# Reshaping a nanobody against a Pseudomonadota endonuclease

The target, an endonuclease from Pseudomonadota: MDGRDKPDHDDGALAGFSPQPHPAPMKQKGGWVYIMTNRSNGTLYIGVTSDLGRRVHEHREGLIAGFTRQYGLKRLVWYEWHDEIEAAIQRETSMKRWYRAYKTRTIMARNPDWNDLYEELA

The starting binder, a nanobody: QVQLVESGGGLVQAGGSLRLSCAASGSILSIIGMGWYRQAPGKQRELVAAITSFGFIKYADSVKGRFTISRDNAKNTVYLQMNSLKPGDTAVYYCNLKNPGGGRIDRYWGQGTQVTVSS

Modelled complex:
């Protein structure tokens, strides 16, 4: 899987439709692009998910086999919401092609100290 | 935009109970988390309890075992059951909601509800 996430159980998921004569609110299924690392200016992993809190929790607990578990990438250092999951996937794909210097500059523009942003998710 | 409406505060004797409610409405896309914070006069606002979109719950040490957070997803409502209340729990309690917006997380706050615990 290219980092896309399917919620297996999500009590907070938007569950809705509205039979009504007015235009219903648009149901939107967005997504997050995010970056994990192991340390300041460390190894970078770029992913995409519909549920950032759950996905980052899984990375931190080592529940996802692959690159982030192998290299211990447990620190969330950057994220970006997109209203459409397809836009998040396109963004993630583009960012994976960036030179490292652009990735690190992008992180530092919002998070110059490379703080773990996980706590702000709860 | 998201609006939060708290209810359930009031005056209660030490050892008593209160149940706070916070109903969320508006442009709710993908709730990251909801929770309760409190602020006593002259003190910083502090986390009391939070619940994430996937059901993980976090409590301040000072309320563990006495307070319980829960959520009704159908109503976008979070509750705080407060038992064995102490005078030190006296504060304004604020509901908080974290929602995506503008490429980042937007934090929304209710107006607060006063909880006063008399000795």
């Amino acid at each position: 899987m290219d980092g896309r996430d399917k919620p297996d159980h999500d009590d907070g998921a938007l569950a809705g439709f509205s039979p009504q004569p007015h235009p219903a609110p648009m149901k939107q299924k967005g997504g997050w692009v995010y970056i994990m690392t192991n340390r300041s200016n460390g190894t970078l992993y770029i992913g995409v998910t519909s549920d950032l809190g759950r996905r980052v929790h899984e990375h931190r607990e080592g529940l996802i086999a692959g690159f982030t578990r192998q290299y211990g990438l447990k620190r969330l250092v950057w994220y970006e919401w997109h209203d459409e999951i397809e836009a998040a996937i396109q963004r993630e794909t583009s960012m994976k092609r960036w030179y490292r210097a652009y990735k690190t500059r992008t992180i530092m523009a919002r998070n110059p100290d490379w703080n773990d942003l996980y706590e702000e998710l709860a | 935009q998201v609006q939060l409406v708290e209810s359930g505060g009031g005056l209660v004797q030490a050892g008593g109970s209160l149940r706070l409610s916070c109903a969320a409405s508006g442009s709710i896309l993908s709730i990251i988390g909801m929770g309760w914070y409190r602020q006593a006069p002259g003190k910083q606002r502090e986390l009391v309890a939070a619940i994430t979109s996937f059901g993980f719950i976090k409590y301040a040490d000072s309320v563990k075992g006495r307070f319980t957070i829960s959520r009704d997803n159908a109503k976008n409502t979070v509750y705080l059951q407060m038992n064995s209340l102490k005078p030190g729990d006296t504060a304004v309690y604020y509901c908080n909601l974290k929602n995506p917006g503008g490429g980042r997380i937007d934090r929304y706050w209710g107006q607060g509800t006063q909880v006063t615990v008399s000795s």

Numbering runs sequentially along each chain, with no antibody scheme applied. The target site combined a strand surface (Trp32 and Tyr79 to Trp81), a helix carrying Gly53, Arg54 and His57, and the end of the chain, Tyr118 to Ala122. The nanobody approached the strands mainly with CDR3 and the helix with CDR2, while both loops reached the chain end.

All structures and binding effects here are model predictions, and experiments might tell a different story. Each mutant was built on the best design so far, called the template, and compared with it.

## 1. P100R + R107W

In the binder's CDR3, Pro100 rested against the target's Trp32 and Trp81, and Arg107 only grazed target Glu120. Replacing both gave a mutant that was expected to be a weaker binder. It had no reliable docked arrangement, so its contacts could not be read. A long, charged arginine may be a poor substitute for a compact ring beside tryptophans, but either mutation could have been responsible.

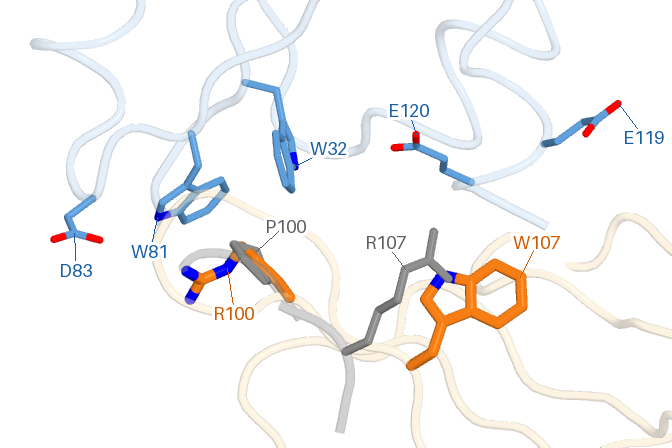
P100R + R107W near target Trp32, Trp81 and Glu120, with old side chains in gray, new ones in orange and target residues in blue. Here and below, any dashes link polar atoms that lie close in one sampled model; a bond that most other predictions lack is treated as absent in the text.

## 2. F54V + P100V

Valine replaced both the binder's Pro100 and its Phe54, a CDR2 residue that lay over target Gly53, Arg54 and His57. The prediction was for a weaker binder, again with an uncertain placement. Glycine leaves a helix surface open to a flat ring, which valine would probably cover less well, though the change at 100 may also have mattered.

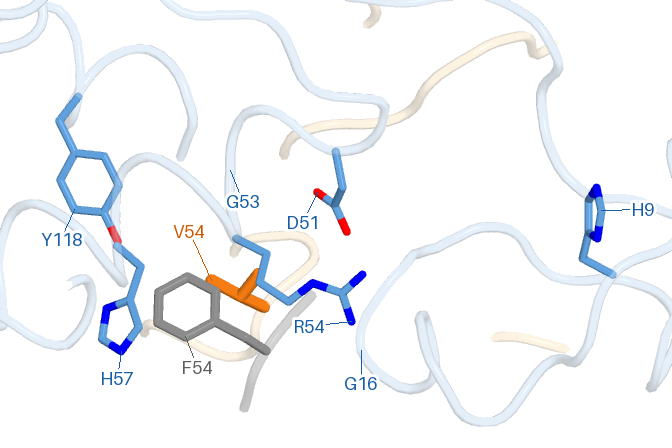
F54V beside target Gly53, Arg54 and His57.

## 3. F54Y + F56P

This mutant added a hydroxyl to binder Phe54 and put proline in place of Phe56, which leaned on target His57. It was expected to be a weaker binder, and no convincing complex emerged. Proline both removes the aromatic ring and constrains the backbone, making it a plausible but unproven culprit.

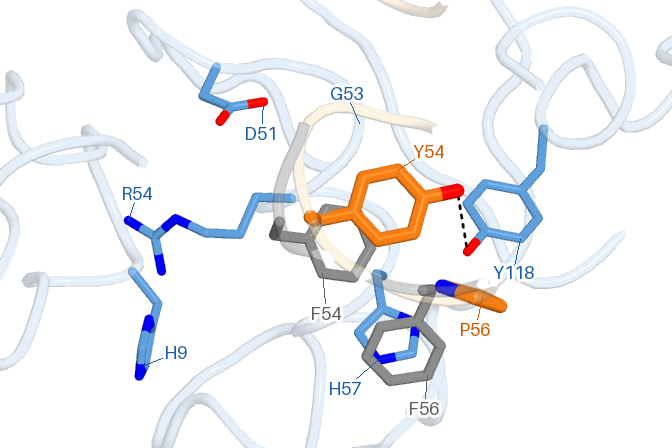
F54Y + F56P with target Gly53, Arg54 and His57.

## 4. I31V + T52S

Each mutation trimmed a methyl group from the binder. Ile31 in CDR1 had no consistent target partner, while Thr52 in CDR2 touched the target's Ala122. Small as the changes were, a weaker binder was predicted, and its position on the target was unresolved. Lost packing at 52 or altered support for CDR1 could account for that.

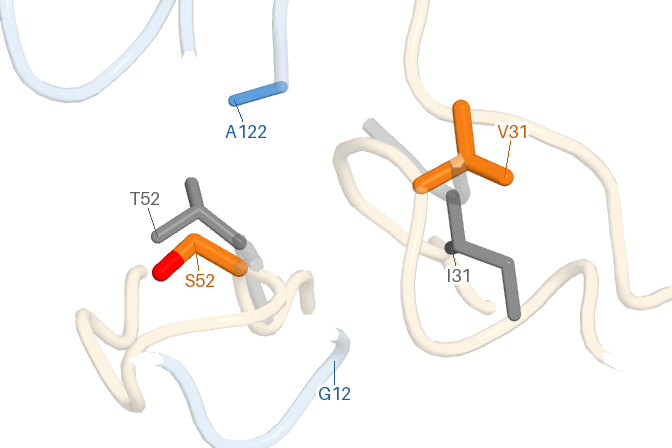
I31V + T52S laid onto the earlier design's pose, with target Gly12 and Ala122.

## 5. L29I + F54Y

Binder Leu29 in CDR1, which touched target Gln28, became isoleucine, and the helix-facing Phe54 became tyrosine. This mutant was expected to bind about as well as the template, which stayed in place. Ile29 reached target Trp81 as well as Gln28. Tyr54 kept the helix contacts and hydrogen-bonded to target Tyr118. The extra contacts brought no net benefit, but tyrosine appeared tolerable at 54, casting more suspicion on F56P in mutant 3.

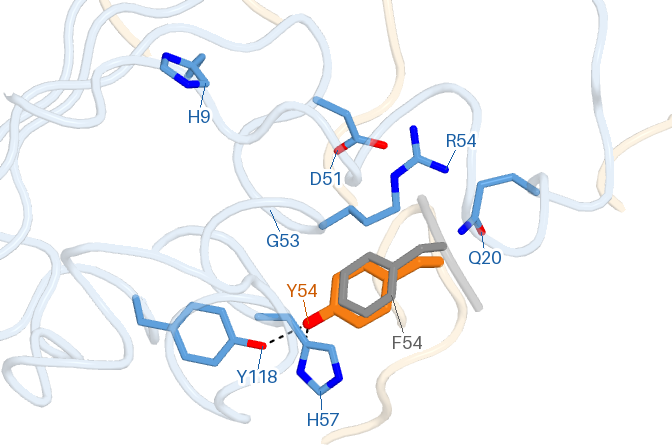
F54Y among target Gly53, Arg54, His57 and Tyr118.

## 6. L29T + R104G

Here the binder's Leu29, next to target Gln28, became threonine. Its CDR3 residue Arg104, which only brushed target Trp32, Tyr79 and Trp81, became glycine. The pair was expected to make a stronger binder and became the new template.

Thr29 had no lasting contact, and Gly104 remained at the fringe of the same aromatic residues. Elsewhere, binder Ala50 met target Ala122, and binder Arg107 formed a salt bridge with target Glu120. Shedding bulk may have let the loops settle differently, although neither mutation was tested alone.

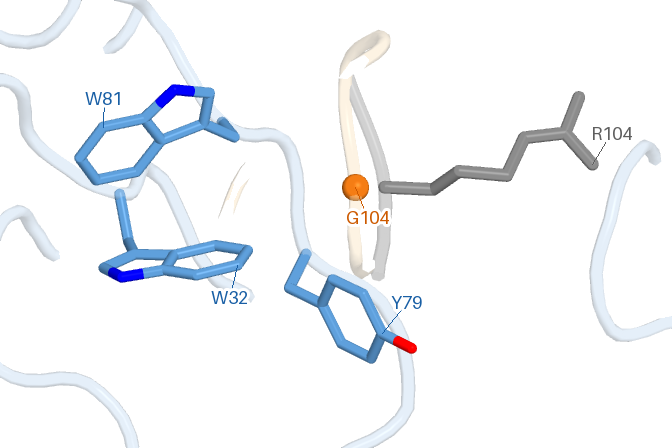
R104G next to target Trp32, Tyr79 and Trp81.

## 7. P100R + G103L

Binder Pro100, on the target's two tryptophans, became arginine. Leucine replaced binder Gly103, whose backbone hydrogen-bonded to that of target Trp81. The result was expected to be a weaker binder.

Arg100 still touched both tryptophans and added a salt bridge to target Asp83. Leu103 kept the backbone bond and packed against target Glu80. Binder Lys98 gained target Leu121, but binder Ile32 lost target Trp32. The larger side chains may have disturbed the fit, though the contacts alone do not explain the decline.

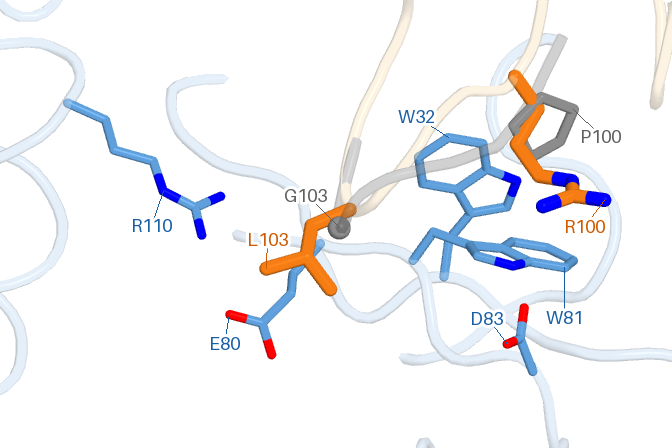
P100R + G103L with target Trp32, Glu80, Trp81 and Asp83.

## 8. P100A

Alanine alone replaced the binder's Pro100 against target Trp32 and Trp81. Predicted binding was essentially unchanged, and the template kept its proline. Ala100 touched both tryptophans, while binder Ile105 picked up target Glu120. A small nonpolar side chain seemed to be enough here, even without the ring.

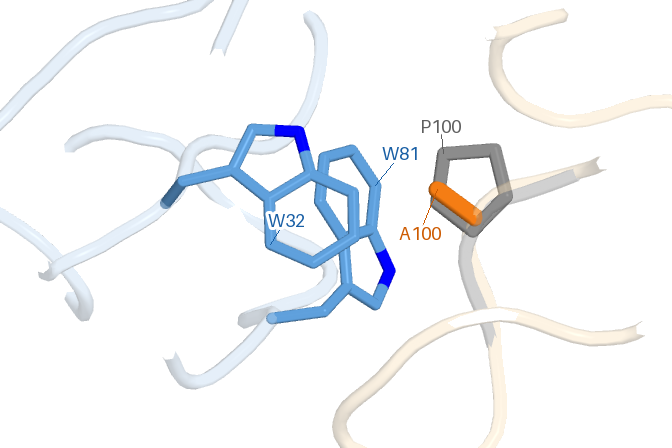
P100A against target Trp32 and Trp81.

## 9. F54Y + P100Y

Tyrosines went into binder positions 54 and 100, where phenylalanine had covered the target helix and proline had met the tryptophans. This mutant was expected to be a much weaker binder, and it could not be placed with confidence. Since Tyr54 had been accommodated in mutant 5, crowding at 100 was the likelier cause, though that comparison involved a different background.

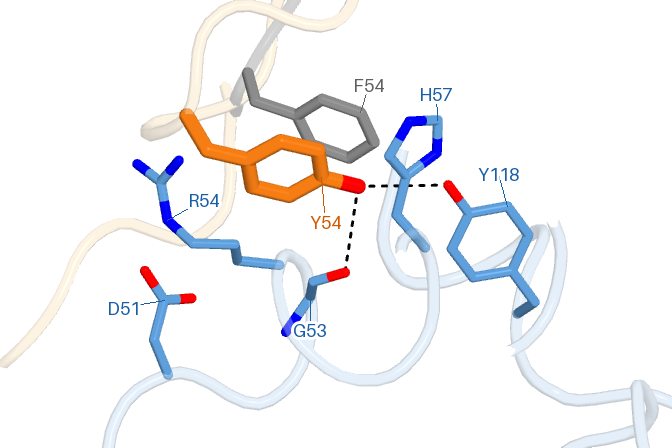
F54Y alongside target Gly53, Arg54, His57 and Tyr118.

## 10. G33A

Gly33 in the binder's CDR1 made no regular contact with the target. Giving it a methyl group produced what was expected to be a stronger binder, and G33A was carried forward. Ala33 packed against target Ala122, while binder Lys98 lost a contact with target Glu120 and binder Ile105 lost one with target Trp32. The methyl probably filled a small gap at the target's terminus, and it may also have steadied the backbone.

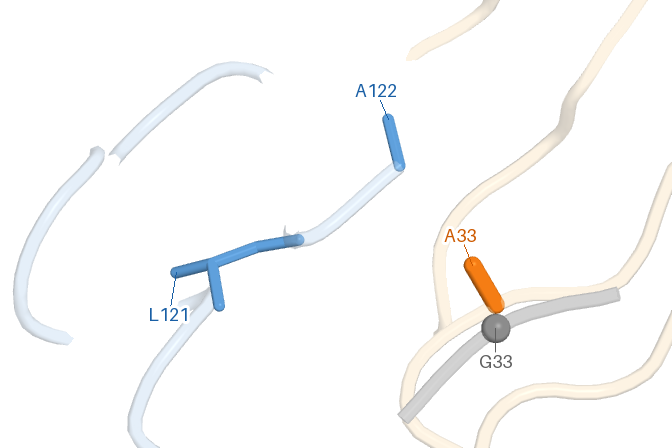
G33A near target Leu121 and Ala122.

## 11. G104W

Binder Gly104, barely in reach of target Trp32, Tyr79 and Trp81, became tryptophan. A weaker binder was expected from this change. Trp104 did pack against target Tyr79 and Arg110, and binder Phe56 regained its contact with target His57. Together with mutant 6, this suggested that glycine's small size or backbone freedom suited the loop better than a large side chain.

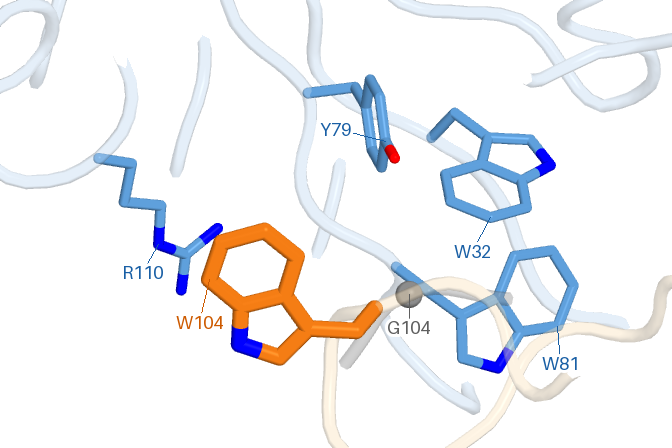
G104W with target Trp32, Tyr79, Trp81 and Arg110.

## 12. P100A

The binder's Pro100, still against target Trp32 and Trp81, was again changed to alanine, now with Ala33 present. The mutant was expected to be neither a stronger nor a weaker binder, so proline stayed. As before, Ala100 kept both tryptophan contacts and binder Ile105 reached target Glu120, supporting the idea that either compact residue fits.

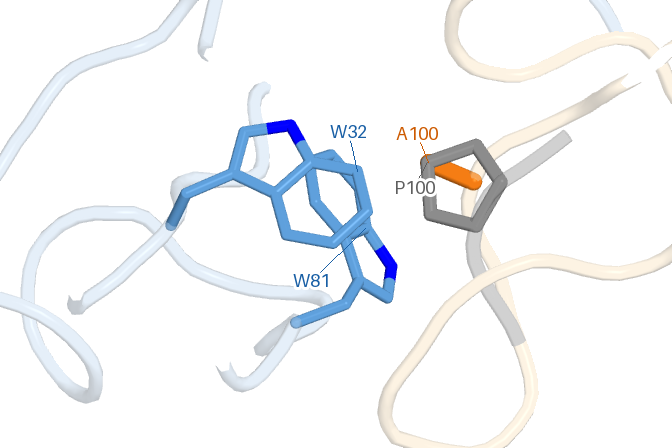
P100A beside target Trp32 and Trp81, with the old binder laid onto the new pose.

## 13. I105V

Ile105 in the binder's CDR3 packed against target Tyr79. Shortened to valine, it was expected to give a weaker binder. Val105 still touched Tyr79, and binder Lys98 recovered target Glu120, so no vanished contact explained the result. The smaller side chain may simply have buried less nonpolar surface.

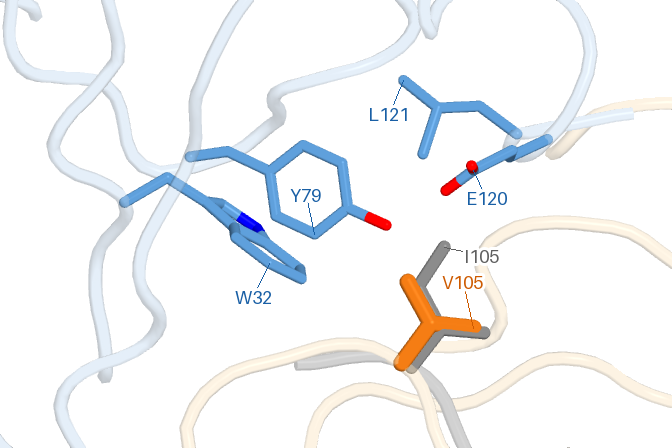
I105V amid target Trp32, Tyr79, Glu120 and Leu121.

## 14. S30K + N99D

Charges were introduced at binder Ser30, which skimmed target Ser50, and binder Asn99, which had no stable partner on the target. The mutant was predicted to be on a par with the template and was not kept. Lys30 hydrogen-bonded to the backbone of Ser50, while Asp99 stayed unengaged. Binder Thr29 and Phe56 also touched target Trp81 and His57, respectively. A hydrogen bond at the rim may offer little over one with water.

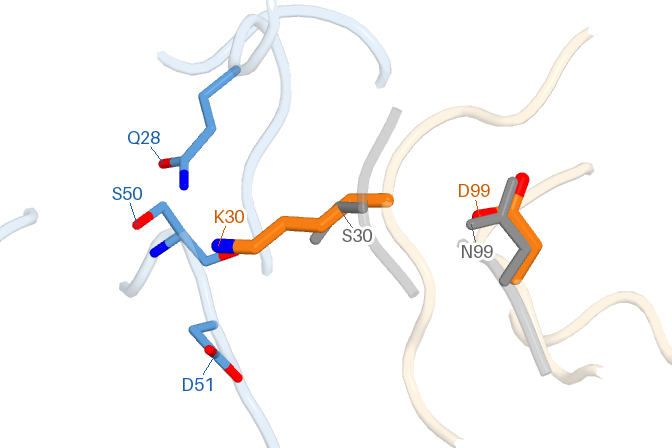
S30K + N99D with target Gln28, Ser50 and Asp51.

## 15. T52F + I105L

Binder Thr52, touching target Ala122, grew into phenylalanine, and binder Ile105, on target Tyr79, became leucine. This combination was expected to be a stronger binder and took over as the template.

Phe52 spanned target Gly53, Tyr118, Leu121 and Ala122, linking the helix to the chain end. Leu105 retained Tyr79 and extended to target Glu120 and Leu121. Binder Phe56 again met target His57, while binder Ile32 let go of Leu121. Fuller hydrophobic packing around the terminus was the likely reason, consistent with the weaker predictions for mutants carrying Ser52 or Val105. The credit could not be divided between the two mutations.

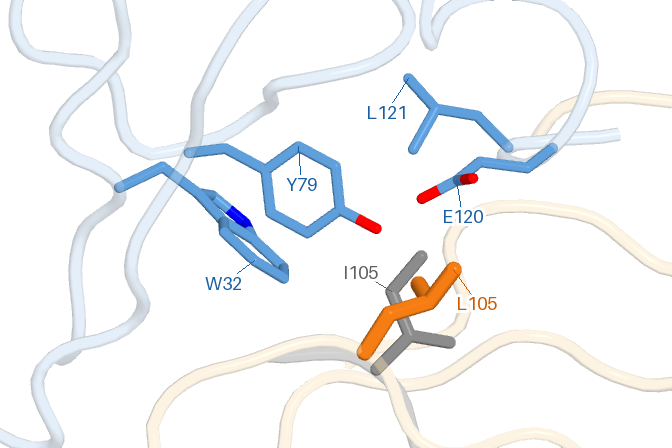
I105L surrounded by target Trp32, Tyr79, Glu120 and Leu121.

## 16. K58R

The binder's Lys58 in CDR2 formed a salt bridge with target Glu119. With arginine there, the mutant was expected to be a comparable binder, and lysine was retained. Arg58 preserved the bridge, and binder Tyr37 gained a hydrogen bond to the backbone of target Ala122. Either positive side chain appeared to serve.

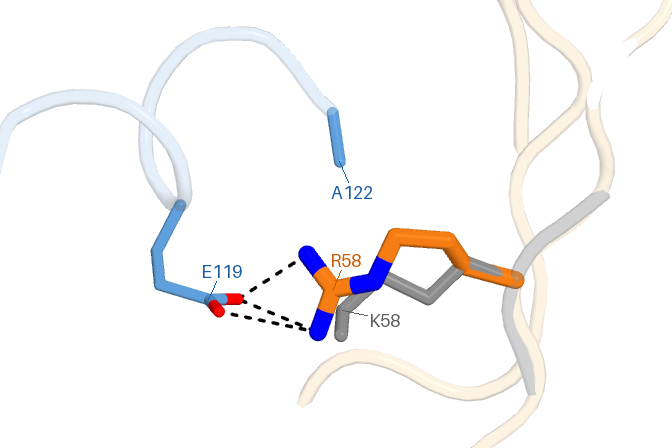
K58R near target Glu119 and Ala122.

## What this target wants from a binder

The best design overall was mutant 15, carrying L29T + G33A + T52F + R104G + I105L: QVQLVESGGGLVQAGGSLRLSCAASGSITSIIAMGWYRQAPGKQRELVAAIFSFGFIKYADSVKGRFTISRDNAKNTVYLQMNSLKPGDTAVYYCNLKNPGGGGLDRYWGQGTQVTVSS

It was expected to be a much stronger binder than the starting nanobody, and its interface was predicted with confidence.

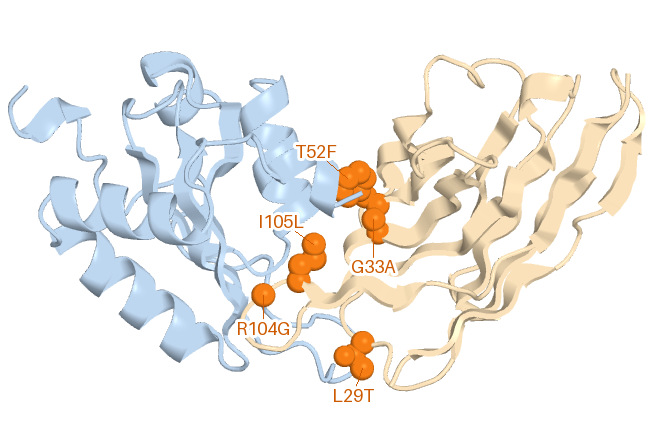
The whole final complex, with the target in pale blue, the binder in pale orange and side chains that differ from the start as orange spheres.

The predictions favor close nonpolar packing around the target's last residues. On the binder, that means alanine at 33 and 50 beside target Ala122, and the pairing of Phe52 with Leu105 around target Leu121. Binder Lys98 held the backbone of Ala122, while positive side chains at 58 and 107 paired with target Glu119 and Glu120.

Over the target helix, the modelled preference is for aromatic rings at binder positions 54 and 56. Against the strands, it is for proline or alanine at 100 and glycine at 104, with binder Ile32 on target Trp32 and binder Gly103 bonded to the backbone of target Trp81.

The predictions argue against tryptophan at 104 and valine at 105. Less certainly, because these changes came in pairs, they discourage larger residues at 100, shrinking 52, and removing the rings at 54 or 56. New contacts alone were a poor guide: several mutants gained a hydrogen bond or salt bridge with no improvement in predicted binding.